A nanobody against a VapC family toxin from Thiothrix

The surface covered by this nanobody is mostly helical, with a few adjoining loops, and mixes aromatic and aliphatic side chains with charged ones. It belongs to a Thiothrix VapC family toxin of a type II toxin-antitoxin system. All structures and binding effects described here are calculated, and none has been measured.

Target sequence: MQHILVDTGAWYAYMDKDDPDHERVAEVLEAHYPLLLTTDFIADEALTLLRYRAGRNAAVRFGELLYSGTLCRLEYITKADQQKAWALFLKYSDHCFSFTDCTSFIVTQRLQIGTAIAIDSDFRAYGLHCLPVNP

Starting nanobody: QVQLQESGGGSVQAGGSLRLSCVASGSTSSIFGMDWYRQAPGKQRELVAGIASSGITNYGDFVKGRFTISRDNAKNTVYLQMDSLKPEDTAVYYCAARGRGDGVIEVVYWGHGTQVTVSS

Computed backbone of the complex, before any changes:
């Protein structure tokens, strides 16, 4: 029973039907829905991005699904997670990892998660198996 | 329309077992997952188990191997085998069906619930 981490870009593509990645992301999310996990830092980022780029209705819809507890497991970033994420952030000075990415990487280590549903290459560069598979 | 009917609830002593059933009827071709949730008085509803049409399953952390979700596609029925029951498992158990409500996966149908009571 291994969870799958869902990142900001995947949530955005899922909630915005016009996103070029929408269909591919929807397929993998729906196939794996019992295993989905995201973090509160990702949720903050996704809500903010949806509000600014897709509109209030999309952001509210995502929040309703997320906070009802029926979309995925919501994992909260702890103080210890943040301290370890900061160390990662400093270590990978040659990468464009955001601090949120680093918190996600720490959560994947803590929960022994090997797979992410993610759009950009950062999760793959860190060493996670990413869905959907790159074309 | 899909209708969900739970059965199999009741009262048992701690350490006992129950098997819940949920029969789905109606336009079930649009359903691609079935879940069990529970809600105790004064508490938030929480996931007990889910099974996707792909066969992927998951369980709430509190289950700790005591419950097993399964399905019989020929009967449009999902089961929850509950073993080693504890008083804290006392709750109303709801069957839920997942479909594409507004373009995204969500619970689109809820059953009426079945009471499970576990006494010390």
């Amino acid at each position: 029973m291994q969870h799958i981490l869902v990142d900001t870009g995947a949530w955005y593509a899922y909630m915005d039907k016009d996103d070029p990645d929408h269909e591919r992301v929807a397929e993998v999310l729906e196939a794996h829905y019992p295993l989905l996990l995201t973090t509160d830092f990702i949720a903050d980022e996704a809500l903010t991005l949806l509000r600014y780029r897709a509109g209030r209705n999309a952001a509210v819809r995502f929040g309703e699904l997320l906070y009802s507890g029926t979309l995925c497991r919501l994992e909260y970033i702890t103080k210890a997670d943040q301290q370890k994420a900061w160390a990662l952030f400093l270590k990978y000075s040659d990468h464009c990892f955001s601090f949120t990415d680093c918190t996600s990487f720490i959560v994947t280590q803590r929960l022994q998660i090997g797979t992410a549903i993610a759009i950009d290459s950062d999760f793959r560069a860190y060493g996670l198996h990413c869905l959907p598979v790159n074309p | 329309q899909v209708q969900l009917q739970e059965s199999g609830g009741g009262s048992v002593q701690a350490g006992g077992s129950l098997r819940l059933s949920c029969v789905a009827s109606g336009s079930t071709s649009s359903i691609f997952g079935m879940d069990w949730y529970r809600q105790a008085p004064g508490k938030q509803r929480e996931l007990v188990a889910g099974i996707a049409s792909s066969g992927i399953t998951n369980y709430g952390d509190f289950v700790k191997g005591r419950f097993t979700i399964s399905r019989d596609n020929a009967k449009n029925t999902v089961y929850l085998q509950m073993d080693s029951l504890k008083p804290e498992d006392t709750a109303v158990y709801y069957c839920a069906a997942r479909g594409r409500g507004d373009g995204v996966i969500e619970v689109v149908y809820w059953g009426h619930g079945t009471q499970v009571t576990v006494s010390s």

Residues are numbered sequentially along each chain, without an antibody numbering scheme. Each candidate is compared with its parent, the best design so far.

The first candidate carries R100Y in CDR3, and predicted binding is weaker. The binder's Arg100 forms a salt bridge with target Glu30. Tyrosine still touches and hydrogen-bonds to that glutamate, but the loss of charge pairing probably costs more than the ring returns.

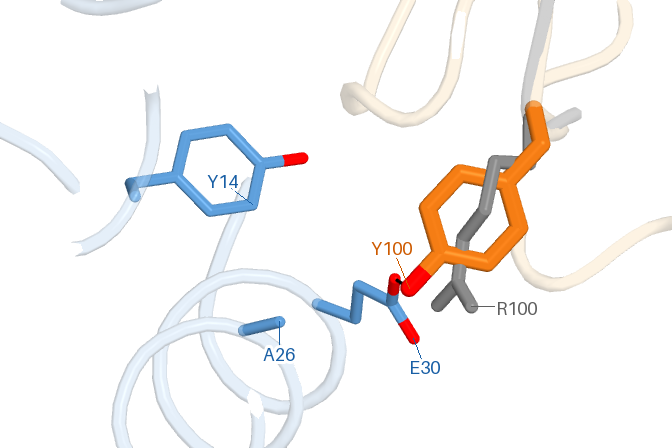
R100Y near target Tyr14, Ala26 and Glu30, with the old side chain gray, the new one orange and target residues blue. These views use one predicted model apiece and draw its polar contacts as dashes; some don't hold up in repeat predictions, and the text doesn't count them.

Together, I56V in CDR2 and I105V in CDR3 are predicted to be advantageous. Val56 keeps the isoleucine's contacts with target His32, Pro34 and Leu35. Val105 touches target Met15, giving up contacts with Tyr14, Glu30 and Tyr33, including a backbone hydrogen bond to Tyr14. The binder's Arg100 gains a salt bridge to target Glu23. The smaller side chains may let the loops settle better, although neither can be credited alone. This candidate becomes the parent.

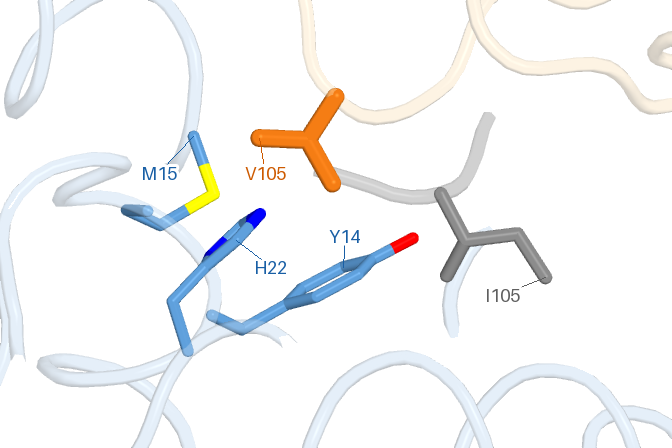
I105V near target Tyr14, Met15 and His22, with the old binder laid onto the new pose.

A52G in CDR2 is strongly disfavored by the calculation. The alanine rests against target Tyr33 and Pro34, which glycine hardly reaches, and the binder's Ser54 and Val56 also lose contacts. One methyl group appears to fill a close-fitting space and steady the loop.

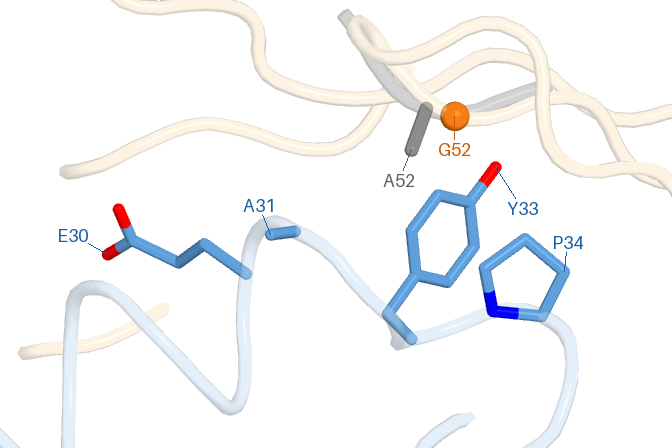
A52G beside target Ala31, Tyr33 and Pro34.

With T57L in CDR2, the predicted effect is negative. Threonine and leucine both only graze target Met1, Pro34 and Leu35, so the added hydrophobic bulk finds little to cover. Some CDR3 contacts shift, but they offer no clear explanation.

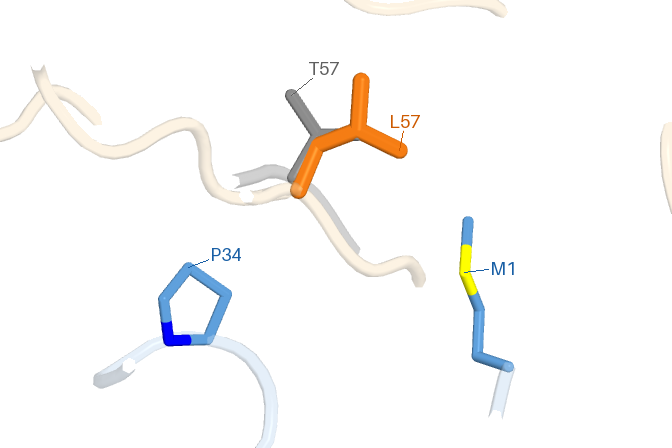
T57L near target Met1 and Pro34.

The candidate combining V56F and V105Y comes out far behind in the prediction. Phe56 adds target Met1 to the valine's contacts. Tyr105 leaves target Met15 to lie against Tyr14, Glu30, Tyr33, Leu36 and Leu71, with hydrogen bonds to Tyr14 and Leu71. More contact need not mean a better fit: one or both rings may be accommodated only with strain.

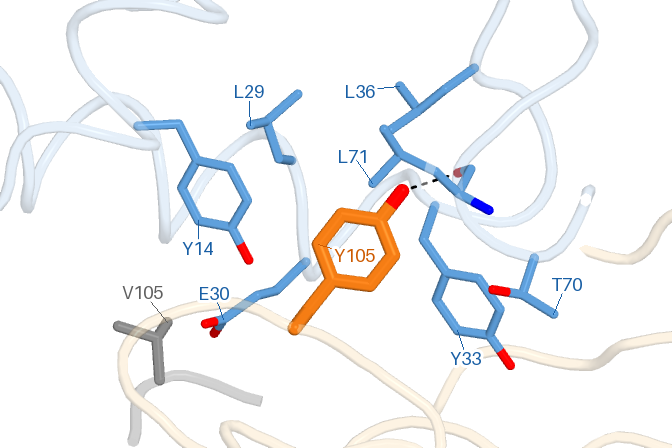
V105Y among target Tyr14, Glu30, Tyr33, Leu36 and Leu71, with the old binder laid onto the new pose.

N58G in CDR2 is predicted to be tolerated, with no clear gain, and the parent stays. Glycine gives up the asparagine's hydrogen bond to the backbone of target Pro34 and most of its contact with Pro34 and Leu35. A salt bridge between binder Asp61 and target Arg73 appears and may compensate.

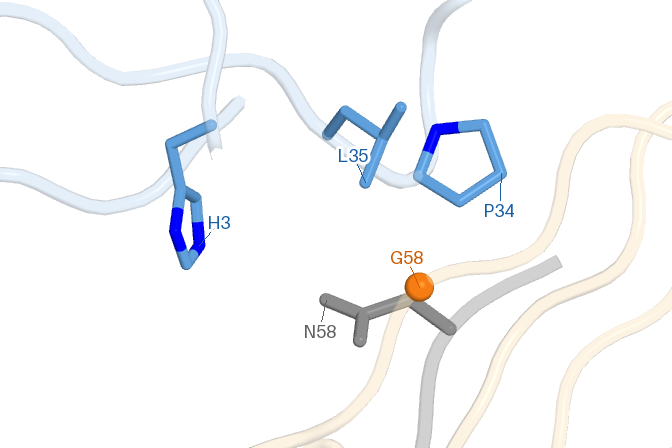
N58G near target His3, Pro34 and Leu35.

For T57V with R98M, predicted binding is much weaker. Position 57 remains at the fringe of the interface. In CDR3, Arg98 touches target Tyr33 and Thr70 and hydrogen-bonds to the Thr70 backbone, whereas methionine keeps only the Tyr33 contact. Losing the hydrogen-bond donor is a plausible cause, though this pair does not isolate it.

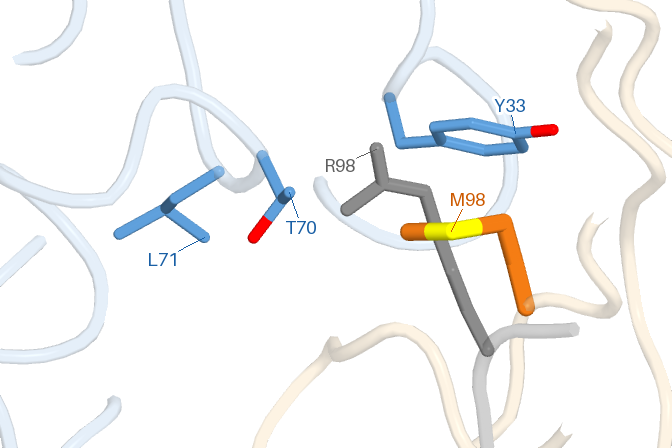
R98M beside target Tyr33, Thr70 and Leu71.

Pairing F32V in CDR1 with S54F in CDR2 is predicted to be severely damaging. In the parent, Phe32 covers target Glu30 and Tyr33, while Ser54 touches target Ala31 and hydrogen-bonds to its backbone. Valine offers less surface, and phenylalanine puts a bulky ring in place of a small hydroxyl. The calculation cannot place this candidate reliably, so its contacts are unknown.

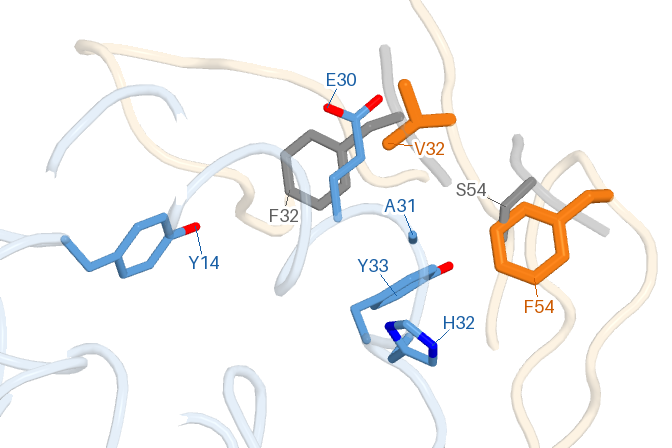
F32V and S54F with target Glu30, Ala31, His32 and Tyr33.

I51W with T57N, both in CDR2, is disfavored by the calculation. Position 51 hydrogen-bonds to target Tyr33 through its own backbone, and tryptophan preserves that bond. Asn57 is as marginal to the interface as threonine. These contacts leave the decline unexplained.

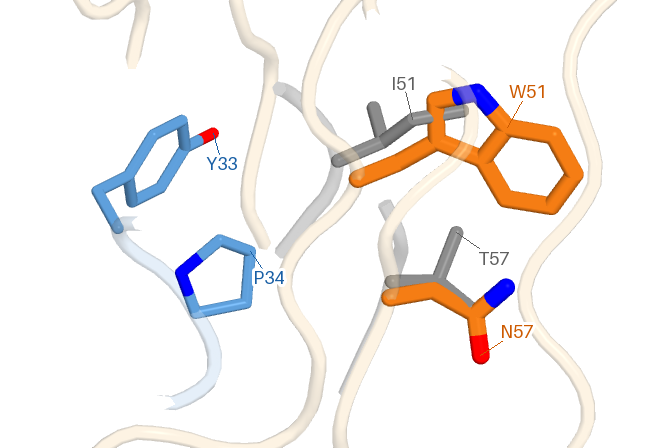
I51W and T57N near target Tyr33 and Pro34.

I51L alone comes out behind in the prediction. The backbone bond to target Tyr33 persists, while the binder's Arg98 loses some contact with target Thr70 and its Glu106 loses a backbone bond to target Arg61. Isoleucine's branching close to the main chain may support the local fold better than leucine does.

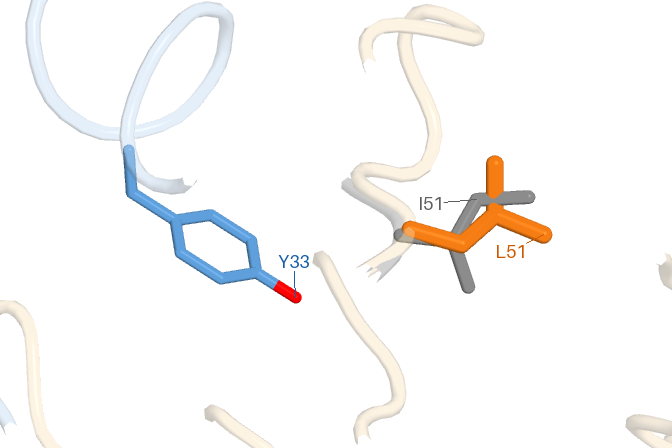
I51L near target Tyr33.

The predicted effect of D35Y in CDR1 is strongly negative. Asp35 touches and hydrogen-bonds to target Tyr33. The new tyrosine makes little contact with it, and the backbone bond from binder Ile51 to Tyr33 disappears too. The ring probably disturbs the seating of that target side chain.

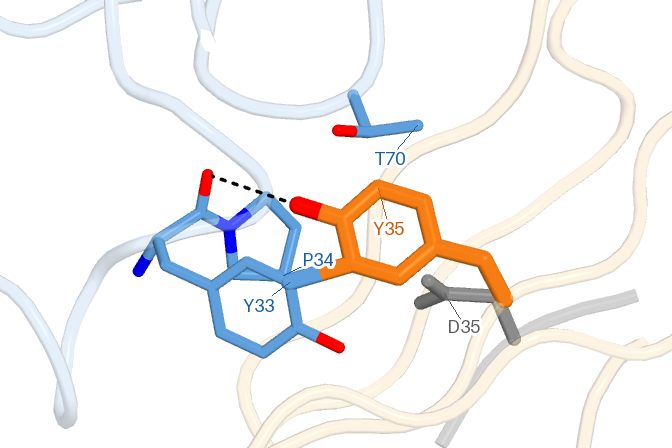
D35Y near target Tyr33, Pro34 and Thr70.

When G50W and V56N are combined in CDR2, predicted binding is far weaker. Tryptophan presses against target Tyr33 and Pro34, which glycine scarcely contacts. Polar Asn56 loses the valine's hold on target His32, Pro34 and Leu35, and binder Ser54 lets go of target Ala31. Crowding, lost hydrophobic contact or both could be responsible.

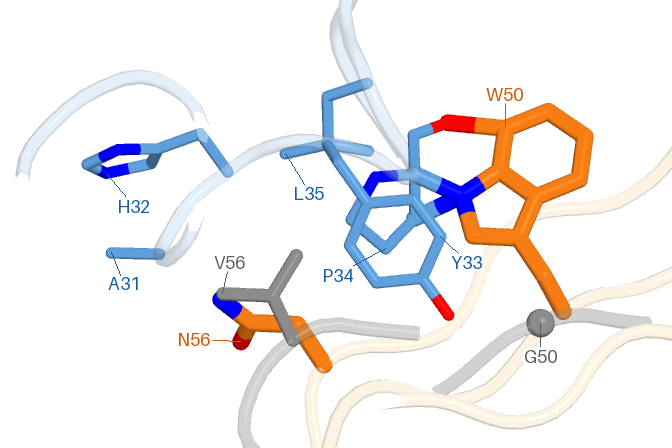
G50W and V56N beside target Ala31, His32, Tyr33, Pro34 and Leu35.

D35L with G50Q is also predicted to be highly damaging. Leucine loses the aspartate's hydrogen bond and nearly all contact with target Tyr33, while glutamine occupies space against Tyr33 and Pro34. Their shares cannot be separated, but again added bulk near this tyrosine accompanies a poor prediction.

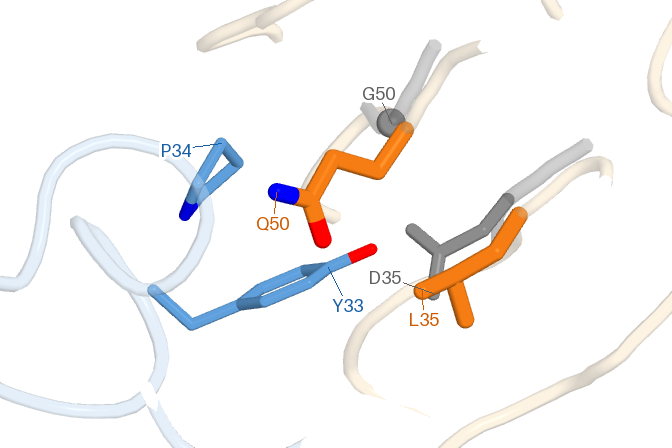
D35L and G50Q beside target Tyr33 and Pro34.

R98Q comes out far behind in the prediction. Like methionine, glutamine keeps contact with target Tyr33 but loses Thr70 and the hydrogen bond to its backbone. Since this change stands alone, it suggests that polarity is insufficient and that arginine's reach or charged tip is needed.

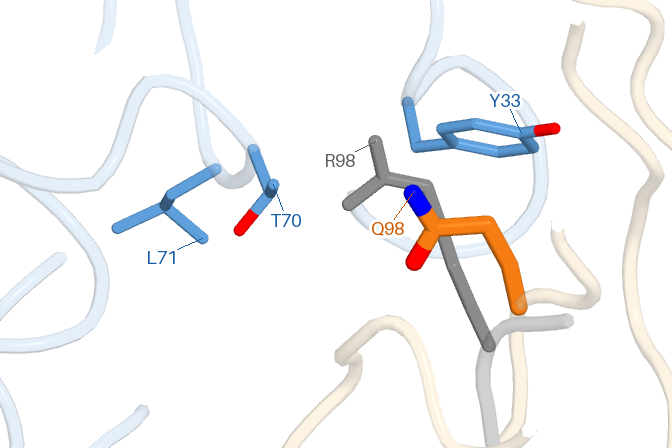
R98Q beside target Tyr33, Thr70 and Leu71.

With I51M, predicted binding is weaker. The backbone bond to target Tyr33 survives once more, while CDR3 loses some contact with target Glu30, Arg61 and Thr70. As with tryptophan and leucine, the side chain may act indirectly, through the shape of the binder.

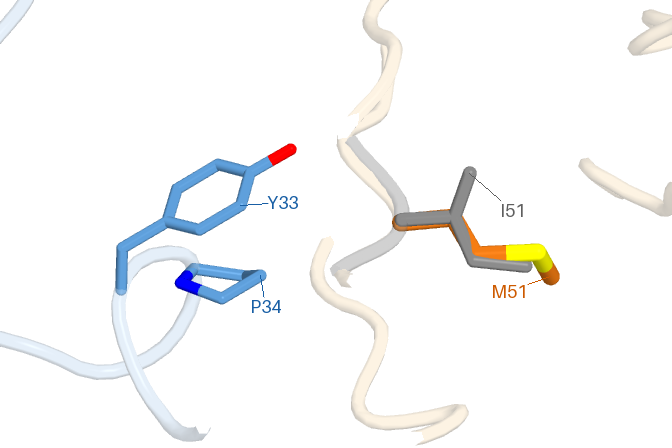
I51M near target Tyr33 and Pro34.

E106L in CDR3 is favored by the calculation. Both residues touch target Leu65 and use their backbone to hydrogen-bond to target Arg61. The glutamate's salt bridge with Arg61 in the starting design is already absent in the parent, so leucine probably supplies a better partner for nonpolar Leu65 at little cost. This candidate becomes the parent.

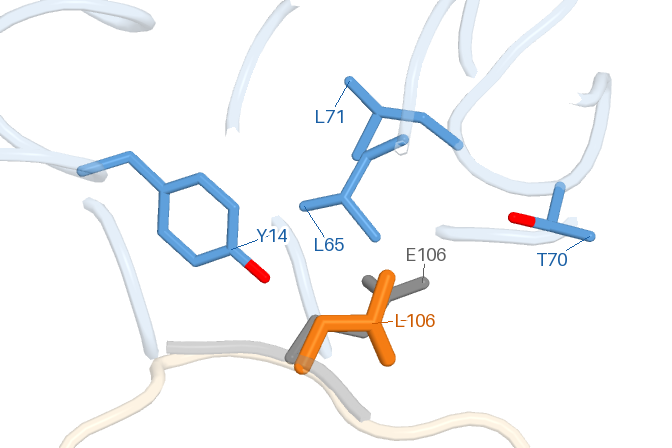
E106L near target Tyr14, Leu65, Thr70 and Leu71.

D35G with V105T is predicted to be tolerated, about level with the parent, which is retained. Gly35 loses the hydrogen bond to target Tyr33. Thr105 keeps contact with target Tyr14 and bonds to its backbone, but leaves Met15. The changes may offset each other, or the aspartate's bond may be dispensable, which would point to bulk as the trouble with tyrosine and leucine at position 35.

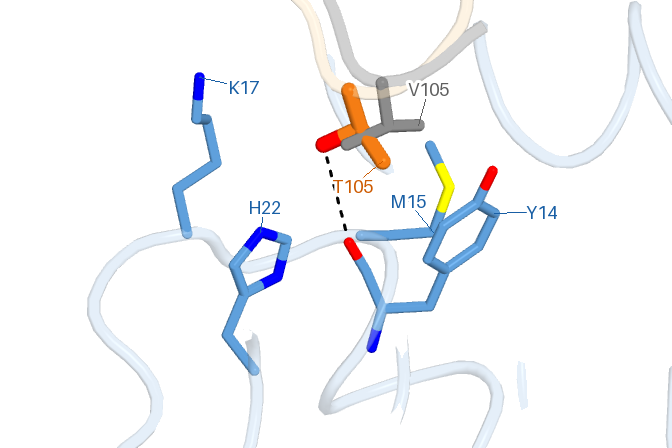
V105T near target Tyr14, Met15, Lys17 and His22.

The best design carries I56V, I105V and E106L. Its predicted binding is much stronger than that of the starting nanobody, and its interface is modelled with confidence.

Final nanobody: QVQLQESGGGSVQAGGSLRLSCVASGSTSSIFGMDWYRQAPGKQRELVAGIASSGVTNYGDFVKGRFTISRDNAKNTVYLQMDSLKPEDTAVYYCAARGRGDGVVLVVYWGHGTQVTVSS

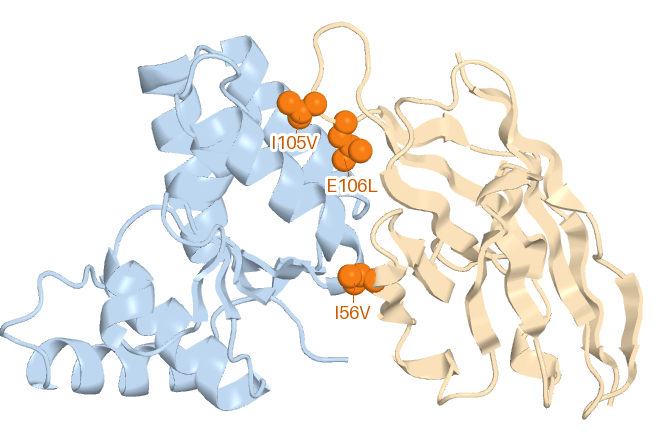
The final complex, with the target pale blue, the binder pale orange and side chains that differ from the start shown as orange spheres.

The predictions favor a binder that fits closely around target Tyr33 and Pro34. Binder Ala52 supplies a methyl group there, Met34 and Ile51 supply backbone hydrogen bonds, and positions 35 and 50 do best when small. Isoleucine is preferred at 51 and threonine at 57. Phe32 and Ser54, tested only together, are best kept against target Glu30 and Ala31, while Asn58 is more expendable.

The predictions also favor arginine at binder position 98, reaching the backbone of target Thr70, and at 100, pairing with target Glu23 and Glu30. Modest aliphatic side chains suit the remaining patches: Val56 against target His32, Pro34 and Leu35, Val105 against Tyr14 and Met15, and Leu106 against Leu65. The calculations argue against removing either arginine or the Ala52 methyl, crowding Tyr33, and placing aromatic rings at both 56 and 105 merely to enlarge the contact.